A helix that mixes charged and greasy side chains, flanked by loops offering backbone hydrogen bonds, asks a binder to cover nonpolar surface without stranding a charge. That is the problem at this site on the large ribosomal subunit protein bL25 L25 domain-containing protein from Eubacteriales. The binder is an antibody Fv. All structures and binding outcomes here are computer predictions, not measurements.

Target, possibly a single domain: MLEAKLRDLKKKGKVLRNSGLVTGTIKRKNGETSLISMVSHKLETYILRNGLNATMKVNLEGNVIDTKIRRAQKDIVLHNIINIDLIEI

Starting Fv: VH: EVQLVQSGAEVKKPGESLKISCKGSGYTFTNYLIGWVRQMPGKGLEWMGIIDPDDSDIRYSPSFQGQVTISADKSISTAYLQWSSLKASDTAMYYCARNKLNFPFGGFFDYWGQGTLVTVSS VL: QSVLTQPPSVSGAPGQRVTISCTGSSSKSLRGVPVHWYQQLPGTAPKLLIYGNNYRPSGVPDRFSGSKSGTSASLAITGLQSEDEADYYCQSLDRSFKQVVFGGGTKLTVL

Backbone model:
Amino acid sequence: MLEAKLRDLKKKGKVLRNSGLVTGTIKRKNGETSLISMVSHKLETYILRNGLNATMKVNLEGNVIDTKIRRAQKDIVLHNIINIDLIEI
Amino acid sequence: EVQLVQSGAEVKKPGESLKISCKGSGYTFTNYLIGWVRQMPGKGLEWMGIIDPDDSDIRYSPSFQGQVTISADKSISTAYLQWSSLKASDTAMYYCARNKLNFPFGGFFDYWGQGTLVTVSS
Amino acid sequence: QSVLTQPPSVSGAPGQRVTISCTGSSSKSLRGVPVHWYQQLPGTAPKLLIYGNNYRPSGVPDRFSGSKSGTSASLAITGLQSEDEADYYCQSLDRSFKQVVFGGGTKLTVL
């Protein structure tokens, strides 16, 4: 299970990535989109072990959400994930 | 100003135990991995293992599995390398280093400690 | 098992160009895996020099450059200076994605 935090739109994605975080979203079943951050190396480890098509259980500040990866944006050179878009299933 | 500060040099005898430390500052300690690297006198760099200090998940190099213990105390932003019984062949410089962008395509070590020289002789 | 091969030494005169190779042990080594480079000045800790094959961290002069082709990576140093005299290490992740791997190191001598 991966931990996620709600993020403030006022913080730039580059600042978060320079702090060891990755930006992302969760689209909820009610149509709302939560803007999140996650610890980069934990996400990368999960995807390495499970692949991009796996389901992902996310703890968003106490709310456990079953998700699937909708889109992963990668750095062109390092191939690490810089943004992750999730959808509640 | 990211810093990794290691404990001081050690002079030991074979069979003695030792625990050396690596304290991180200037960043969120639990957002990064800490690796340990050995450099024997006049030799190259050898990866010993890596720890996630948030949950203490550890991956050892096969050459060091069962030979050392890697640990961390996140409450004081410190990683450790430990021997239960030192050998003369453990004489080396030991570095800790912060690993960024670790998986799946290999992370790099962006900040290094100053090193801890361990000398084991009778 | 660490299987990144570097020449033990290279040398060049001031102002010249040298290259340091980093080669995997098989035709599939380094394929799809970034290579990083470290400089170790005498008596000091290693310092990140190049990451992600060819990116320079802030503060690294542009006379240092990296490249990668297939199973081989290369560090190029142009305009050699006496301060470049150091040991240089490549580093990657092995194909099992379980292990960090360093090359054996290359001593650069400036003549």

H: and L: mark the binder's heavy and light chains, and unprefixed residues belong to the target. Numbering is sequential along each chain. Initially, CDR-H1 hydrogen-bonds to the backbone from Asn18 to Gly20, CDR-H2 aspartates pair with Lys42 and Arg49, and CDR-H3 rests against Glu44, Leu48 and Asn80. Each variant is made from the running best, at first the starting Fv, and compared with it.

H:p.Leu33Thr/H:p.Phe103Met/L:p.Gly52Ile/L:p.Phe97Arg gives a large predicted loss. Beforehand, H:Leu33 lies against His41 and H:Phe103 against Glu44 and Leu48, while the two light-chain positions make little or no contact. The variant cannot be placed reliably, so lost nonpolar packing is only a possible cause.

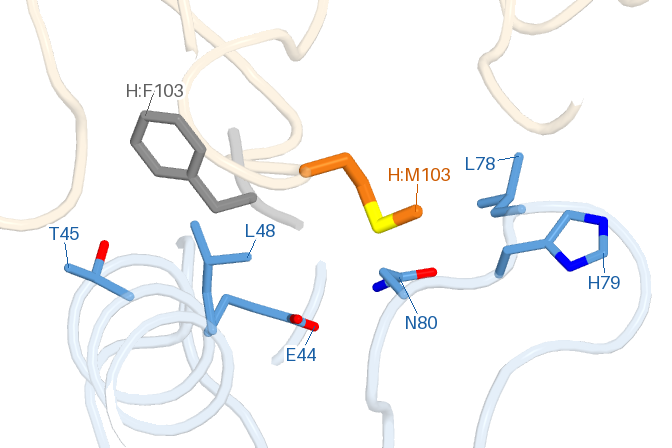
H:p.Phe103Met, with the old side chain gray, the new one orange, and target residues including Glu44 and Leu48 blue. These views use one predicted model apiece and draw its polar contacts as dashes; the text counts only contacts that most of the models share.

H:p.Asp57Glu/H:p.Pro104Gln leaves predicted binding about the same, and is not kept. The longer acid preserves the salt bridge to Arg49, while glutamine gives up proline's contact with Leu48 and only grazes Lys74 and His79. The binder shifts, and new contacts with Val39, Thr45 and the Leu78 backbone may compensate.

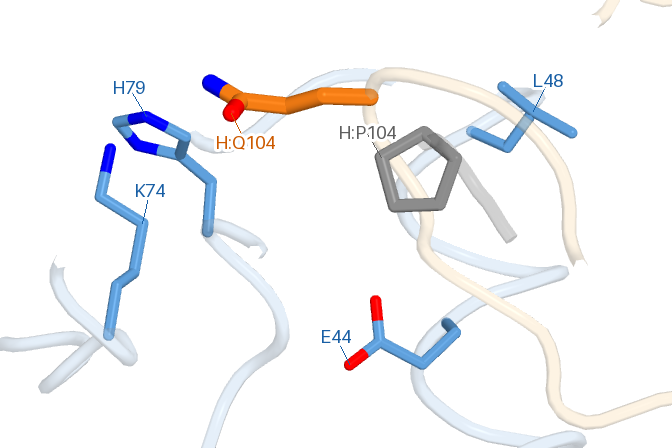
H:p.Pro104Gln with Glu44, Leu48, Lys74 and His79.

With H:p.Asp57Trp/H:p.Leu101Met, the Fv is predicted to bind more weakly. Tryptophan cannot reproduce the salt bridge from H:Asp57 to Arg49, and methionine replaces a leucine that touches Asn80. No dependable structure shows which matters more.

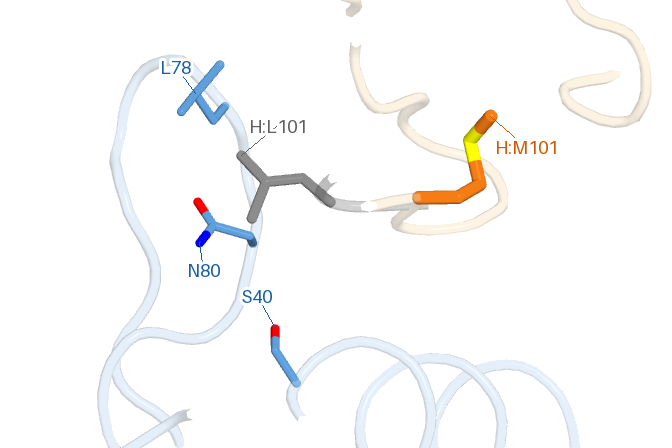
H:p.Leu101Met with Ser40, Leu78 and Asn80.

The predicted effect of H:p.Tyr32His/L:p.Gly52Trp is strongly negative. H:Tyr32 hydrogen-bonds to the backbone of Asn18 and Gly20, and L:Gly52 just reaches Val77 and Leu78. Histidine may fall short of the first loop, or tryptophan crowd the second, but the variant's geometry is uncertain.

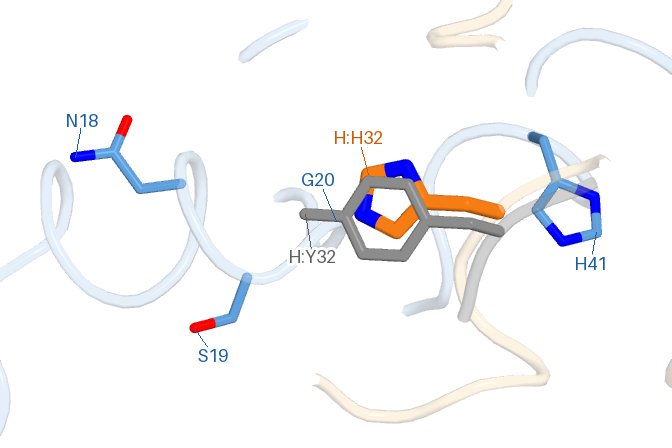
H:p.Tyr32His with Asn18, Ser19, Gly20 and His41.

H:p.Leu101Met/H:p.Pro104Arg/L:p.Ser29Thr gives a predicted gain and becomes the running best. The binder shifts, taking H:101 from Asn80 to the helix residues His41, Glu44 and Thr45. H:Arg104 trades proline's Leu48 contact for a hydrogen bond to His79, and the H:Phe103 backbone bonds to Glu44. L:Thr29 makes no lasting contact, so the gain plausibly comes from CDR-H3 gripping both helix and loop.

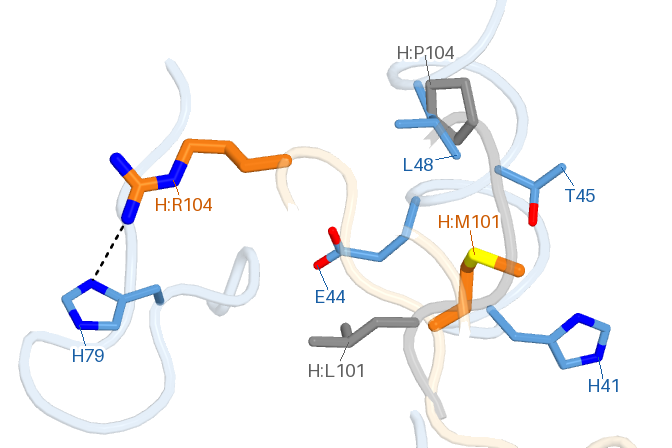
H:p.Leu101Met/H:p.Pro104Arg with His41, Glu44, Thr45 and His79, the old binder overlaid on the new pose.

H:p.Met101Asn/H:p.Phe103His/L:p.Tyr55Glu is less likely to bind, by the model. The Fv sits differently: H:Asn101 leaves the helix for His79, which L:Glu55 no longer holds. H:His103 merely brushes Leu48, whereas phenylalanine nestles among Glu44, Ile47, Lys74 and Ile81. These more polar replacements seem unable to sustain the packing.

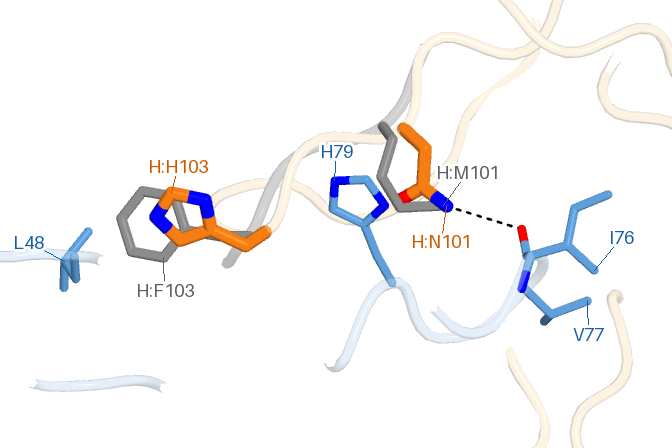
H:p.Met101Asn/H:p.Phe103His with Leu48, Ile76, Val77 and His79, the old binder overlaid on the new pose.

For H:p.Leu33Ala/H:p.Asp55Gly, the predicted effect is negative. Alanine still reaches His41, but glycine forfeits a salt bridge to Lys42, and H:Thr28 leaves Ser19. The missing charge pair is a likely cause, though the smaller side chain at H:33 may contribute.

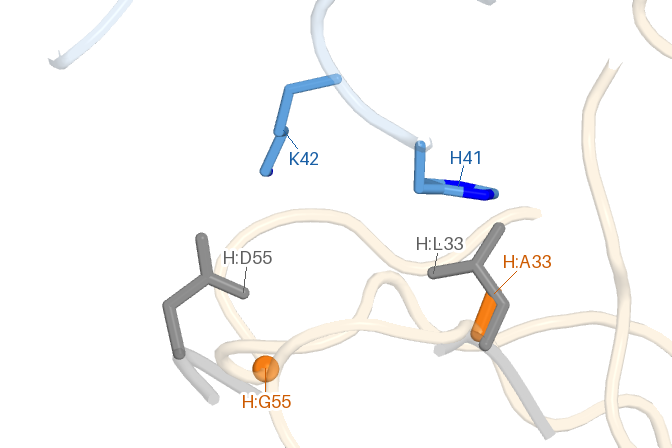
H:p.Leu33Ala/H:p.Asp55Gly with His41 and Lys42.

H:p.Asn31Ser/H:p.Met101Pro/H:p.Arg104Phe/L:p.Tyr55Arg is predicted to bind much more weakly. The replaced residues engage Ser19, Gly20, the helix and His79. Phenylalanine cannot supply arginine's hydrogen bond, and proline may distort CDR-H3, but without a trustworthy complex these remain guesses.

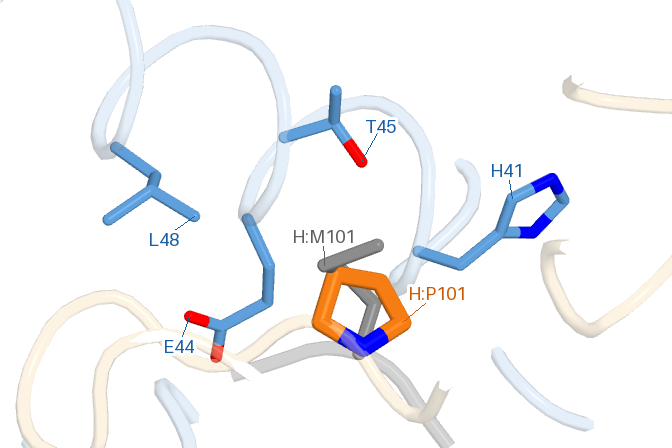
H:p.Met101Pro with His41, Glu44, Thr45 and Leu48.

From H:p.Gly106Lys/L:p.Lys98Val comes a large predicted loss. The original residues only skim Leu48 and Arg49, respectively, and the variant finds no convincing placement, so contacts do not explain the result. The loop may need glycine's small size or flexibility.

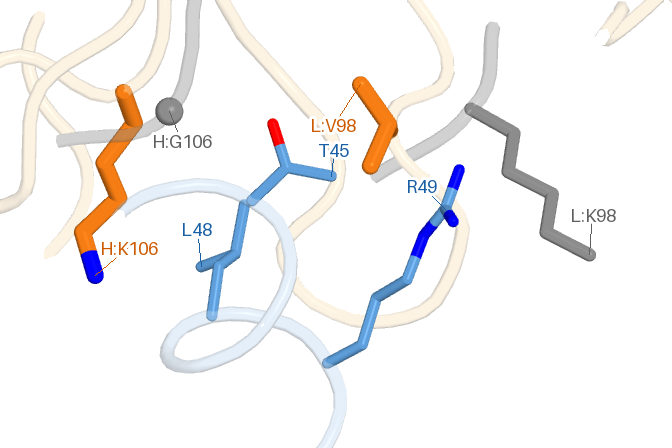
H:p.Gly106Lys/L:p.Lys98Val with Thr45, Leu48 and Arg49.

H:p.Phe103Tyr/L:p.Lys98Thr is predicted to bind more tightly, and both changes are carried forward. Tyrosine retains phenylalanine's contacts and also reaches Leu48 and Leu52, while L:Thr98, like the lysine, hardly meets Arg49. Broader ring packing may help, as may removing a positive charge near Arg49; this variant cannot separate the two.

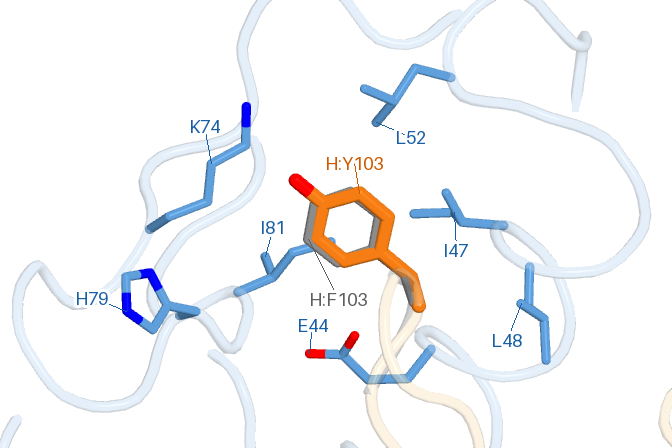
H:p.Phe103Tyr with Glu44, Ile47, Leu48, Leu52, Lys74 and Ile81.

H:p.Asn31Ser/H:p.Met101Leu/H:p.Tyr103Phe makes the Fv far less likely to bind, by the model. It alters the residue bonded to the Ser19 backbone and two that lie against the helix, and no reliable structure emerges. Leucine and phenylalanine both occur here in the starting Fv, so their value may depend on their neighbours, or serine may be responsible.

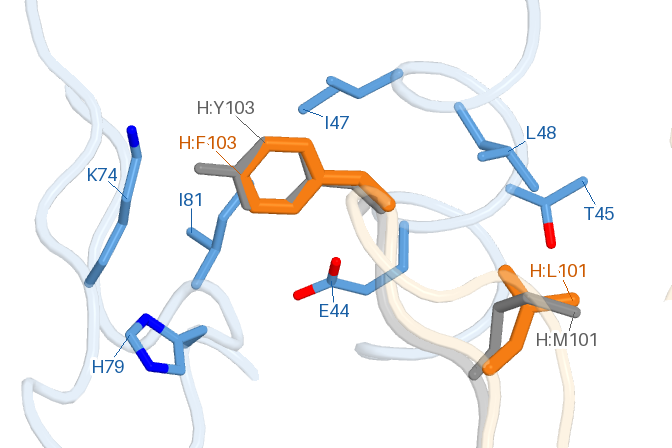
H:p.Met101Leu/H:p.Tyr103Phe with Glu44, Thr45, Ile47, Lys74 and Ile81.

H:p.Leu33Ile/H:p.Asn102His/H:p.Gly106Gln has a strongly negative predicted effect. Isoleucine keeps the His41 contact, H:His102 extends hydrogen bonding from the His79 backbone to those of Leu78 and Asn80, and H:Gln106 settles against Leu48. These added contacts leave the loss unexplained, although replacing H:Gly106 could again be straining the loop.

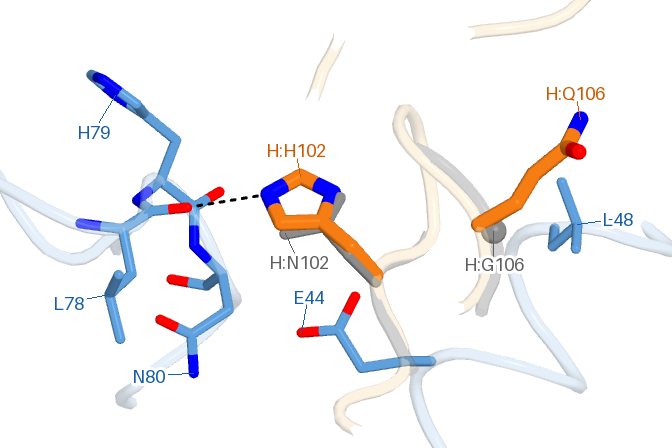
H:p.Asn102His/H:p.Gly106Gln with Leu48, Leu78, His79 and Asn80.

H:p.Tyr32His/H:p.Asp52His/H:p.Met101His/H:p.Tyr103Glu produces a large predicted loss. It replaces residues that hold Gly20, Lys42 and the neighbouring helix surface. The new arrangement is unclear, but removing an acid from Lys42 and putting one near Glu44 and Ile47 would both be expected to hurt.

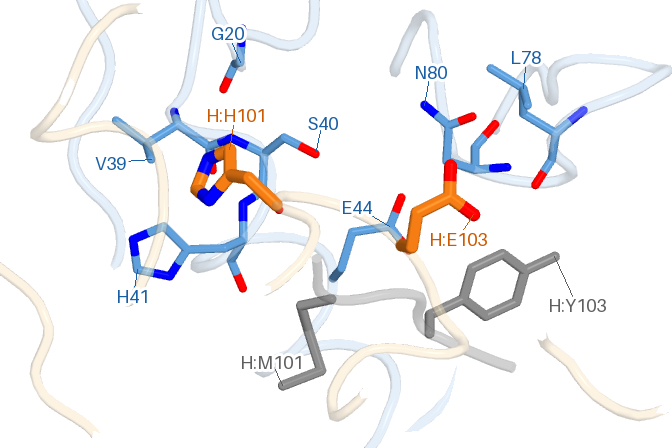
H:p.Met101His/H:p.Tyr103Glu with His41, Glu44, Leu78 and Asn80, the variant overlaid on the earlier pose.

With H:p.Tyr103Val/H:p.Arg104Phe, the Fv is predicted to bind far more weakly. Valine keeps none of tyrosine's contacts, and H:Phe104 leans on Leu48 instead of bonding to His79. The binder shifts and H:Met101 leaves the helix, suggesting that these CDR-H3 residues position one another.

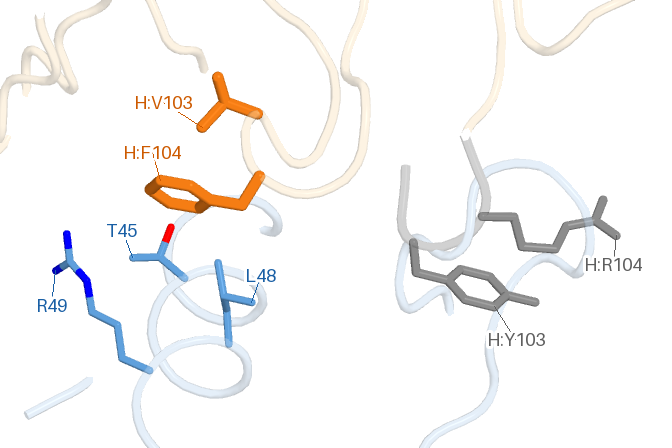
H:p.Tyr103Val/H:p.Arg104Phe with Thr45, Leu48 and Arg49, the old binder overlaid on the new pose.

H:p.Asn31Ala/H:p.Met101Val/L:p.Lys28Asn/L:p.Leu93Asp is more likely to bind, by the model, and takes over as the running best. H:Ala31 exchanges asparagine's Ser19 and Gly20 contacts for a bond from its own backbone to His41. H:Val101 stays on Glu44 and Thr45 but releases His41, which H:Asp52 now engages, while H:Tyr32 lets go of Gly20. Smaller side chains may allow better hydrogen bonding around His41, though the light-chain changes, which make no stable contact, could act indirectly.

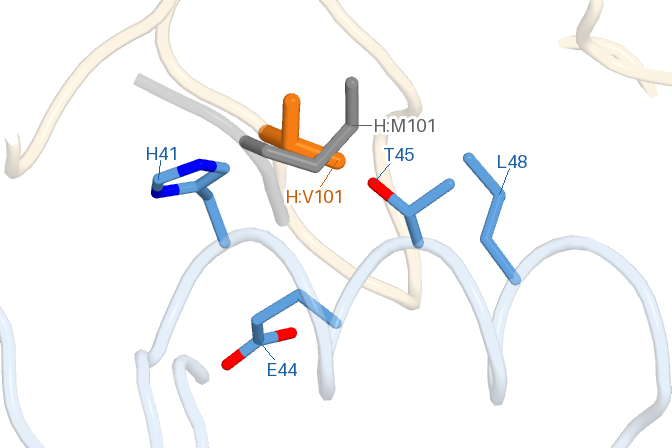
H:p.Met101Val with His41, Glu44, Thr45 and Leu48.

The predicted effect of H:p.Ala31Thr/H:p.Val101Ser is sharply negative. Branched threonine might disturb the backbone bond to His41, and serine offers less nonpolar surface to Glu44 and Thr45. Neither idea can be checked, since the variant's position is unresolved.

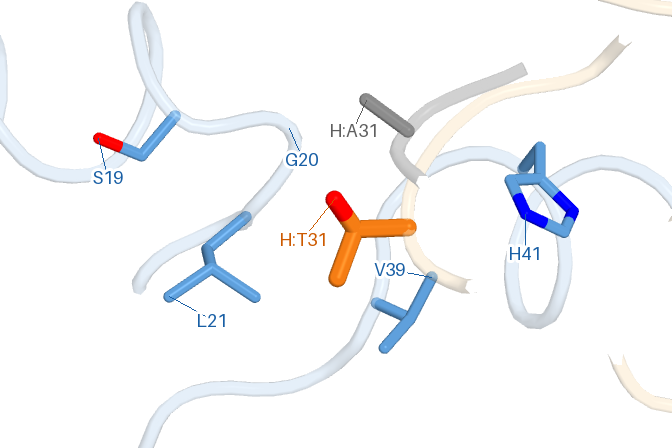
H:p.Ala31Thr with Ser19, Gly20, Val39 and His41.

H:p.Arg104Asn/L:p.Phe97Asp brings a large predicted loss. Asparagine loses arginine's hold on His79. In the running best, L:Phe97 covers Leu48 and bonds through its backbone to Arg49, whereas aspartate scarcely reaches Arg49 despite its opposite charge. The bonds from H:Ala31 and H:Asp52 to His41 also vanish, so the disruption appears to spread.

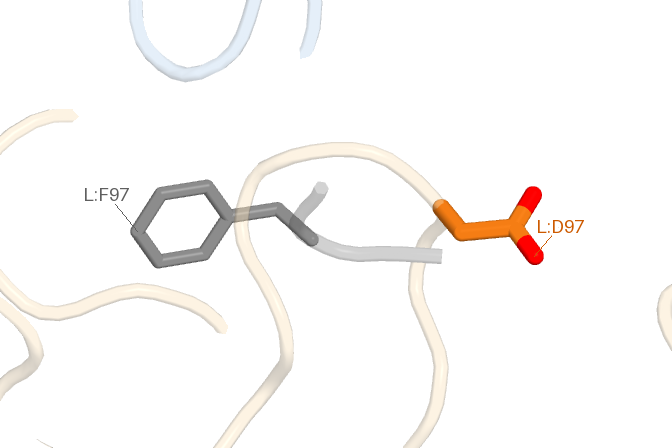
L:p.Phe97Asp, the old binder overlaid on the new pose, with no target residue near enough to draw.

H:p.Tyr103Pro/L:p.Thr98Lys is much less likely to bind, by the model. Proline still touches Glu44, Ile47 and Ile81, but loses Lys74 and, lacking an amide hydrogen, the backbone bond to Glu44. L:Tyr55 also parts from His79. The missing bond may explain much of this, although the lysine returns a positive charge near Arg49.

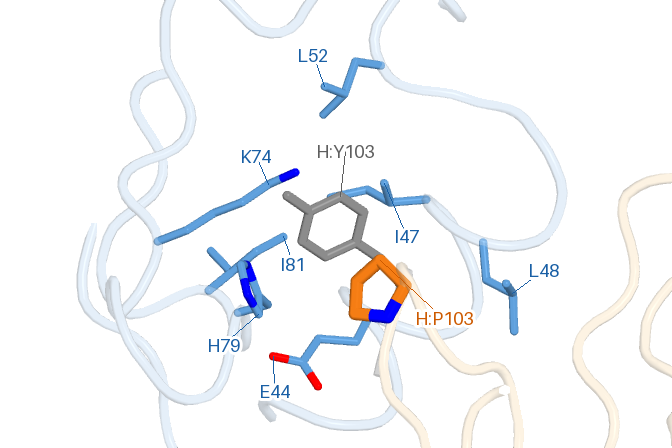
H:p.Tyr103Pro with Glu44, Ile47, Lys74 and Ile81.

The overall best carries H:p.Asn31Ala/H:p.Leu101Val/H:p.Phe103Tyr/H:p.Pro104Arg and L:p.Lys28Asn/L:p.Ser29Thr/L:p.Leu93Asp/L:p.Lys98Thr. It is predicted to bind far more tightly than the starting Fv, through a confidently modelled interface.

Final Fv: VH: EVQLVQSGAEVKKPGESLKISCKGSGYTFTAYLIGWVRQMPGKGLEWMGIIDPDDSDIRYSPSFQGQVTISADKSISTAYLQWSSLKASDTAMYYCARNKVNYRFGGFFDYWGQGTLVTVSS VL: QSVLTQPPSVSGAPGQRVTISCTGSSSNTLRGVPVHWYQQLPGTAPKLLIYGNNYRPSGVPDRFSGSKSGTSASLAITGLQSEDEADYYCQSDDRSFTQVVFGGGTKLTVL

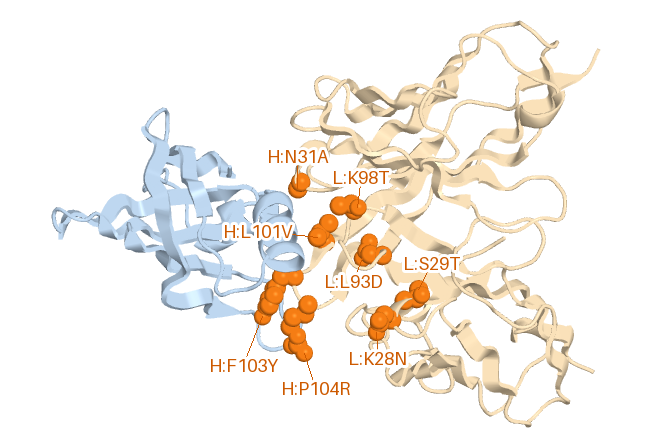
The final complex, with the target pale blue, the binder pale orange, and side chains that differ from the start as orange spheres.

The predictions favor a CDR-H3 that spans the helix and the His79 loop. That means an aromatic ring at H:103 against Ile47, Lys74 and Ile81, with its backbone free to bond to Glu44, a nonpolar valine or methionine at H:101 over Glu44 and Thr45, and a long hydrogen-bonding arginine at H:104 for His79. Around this core, they favor a small H:Ala31 and a nonpolar H:Leu33 beside His41, acids at H:52 and H:55 for Lys42, and L:Phe97 over Leu48.

They disfavor proline or polar side chains at H:101, anything tried at H:103 other than tyrosine or phenylalanine, charged residues at L:97, and replacement of H:Gly106. Every variant combines several changes, so each of these preferences is an inference, and extra contacts alone do not ensure a predicted gain.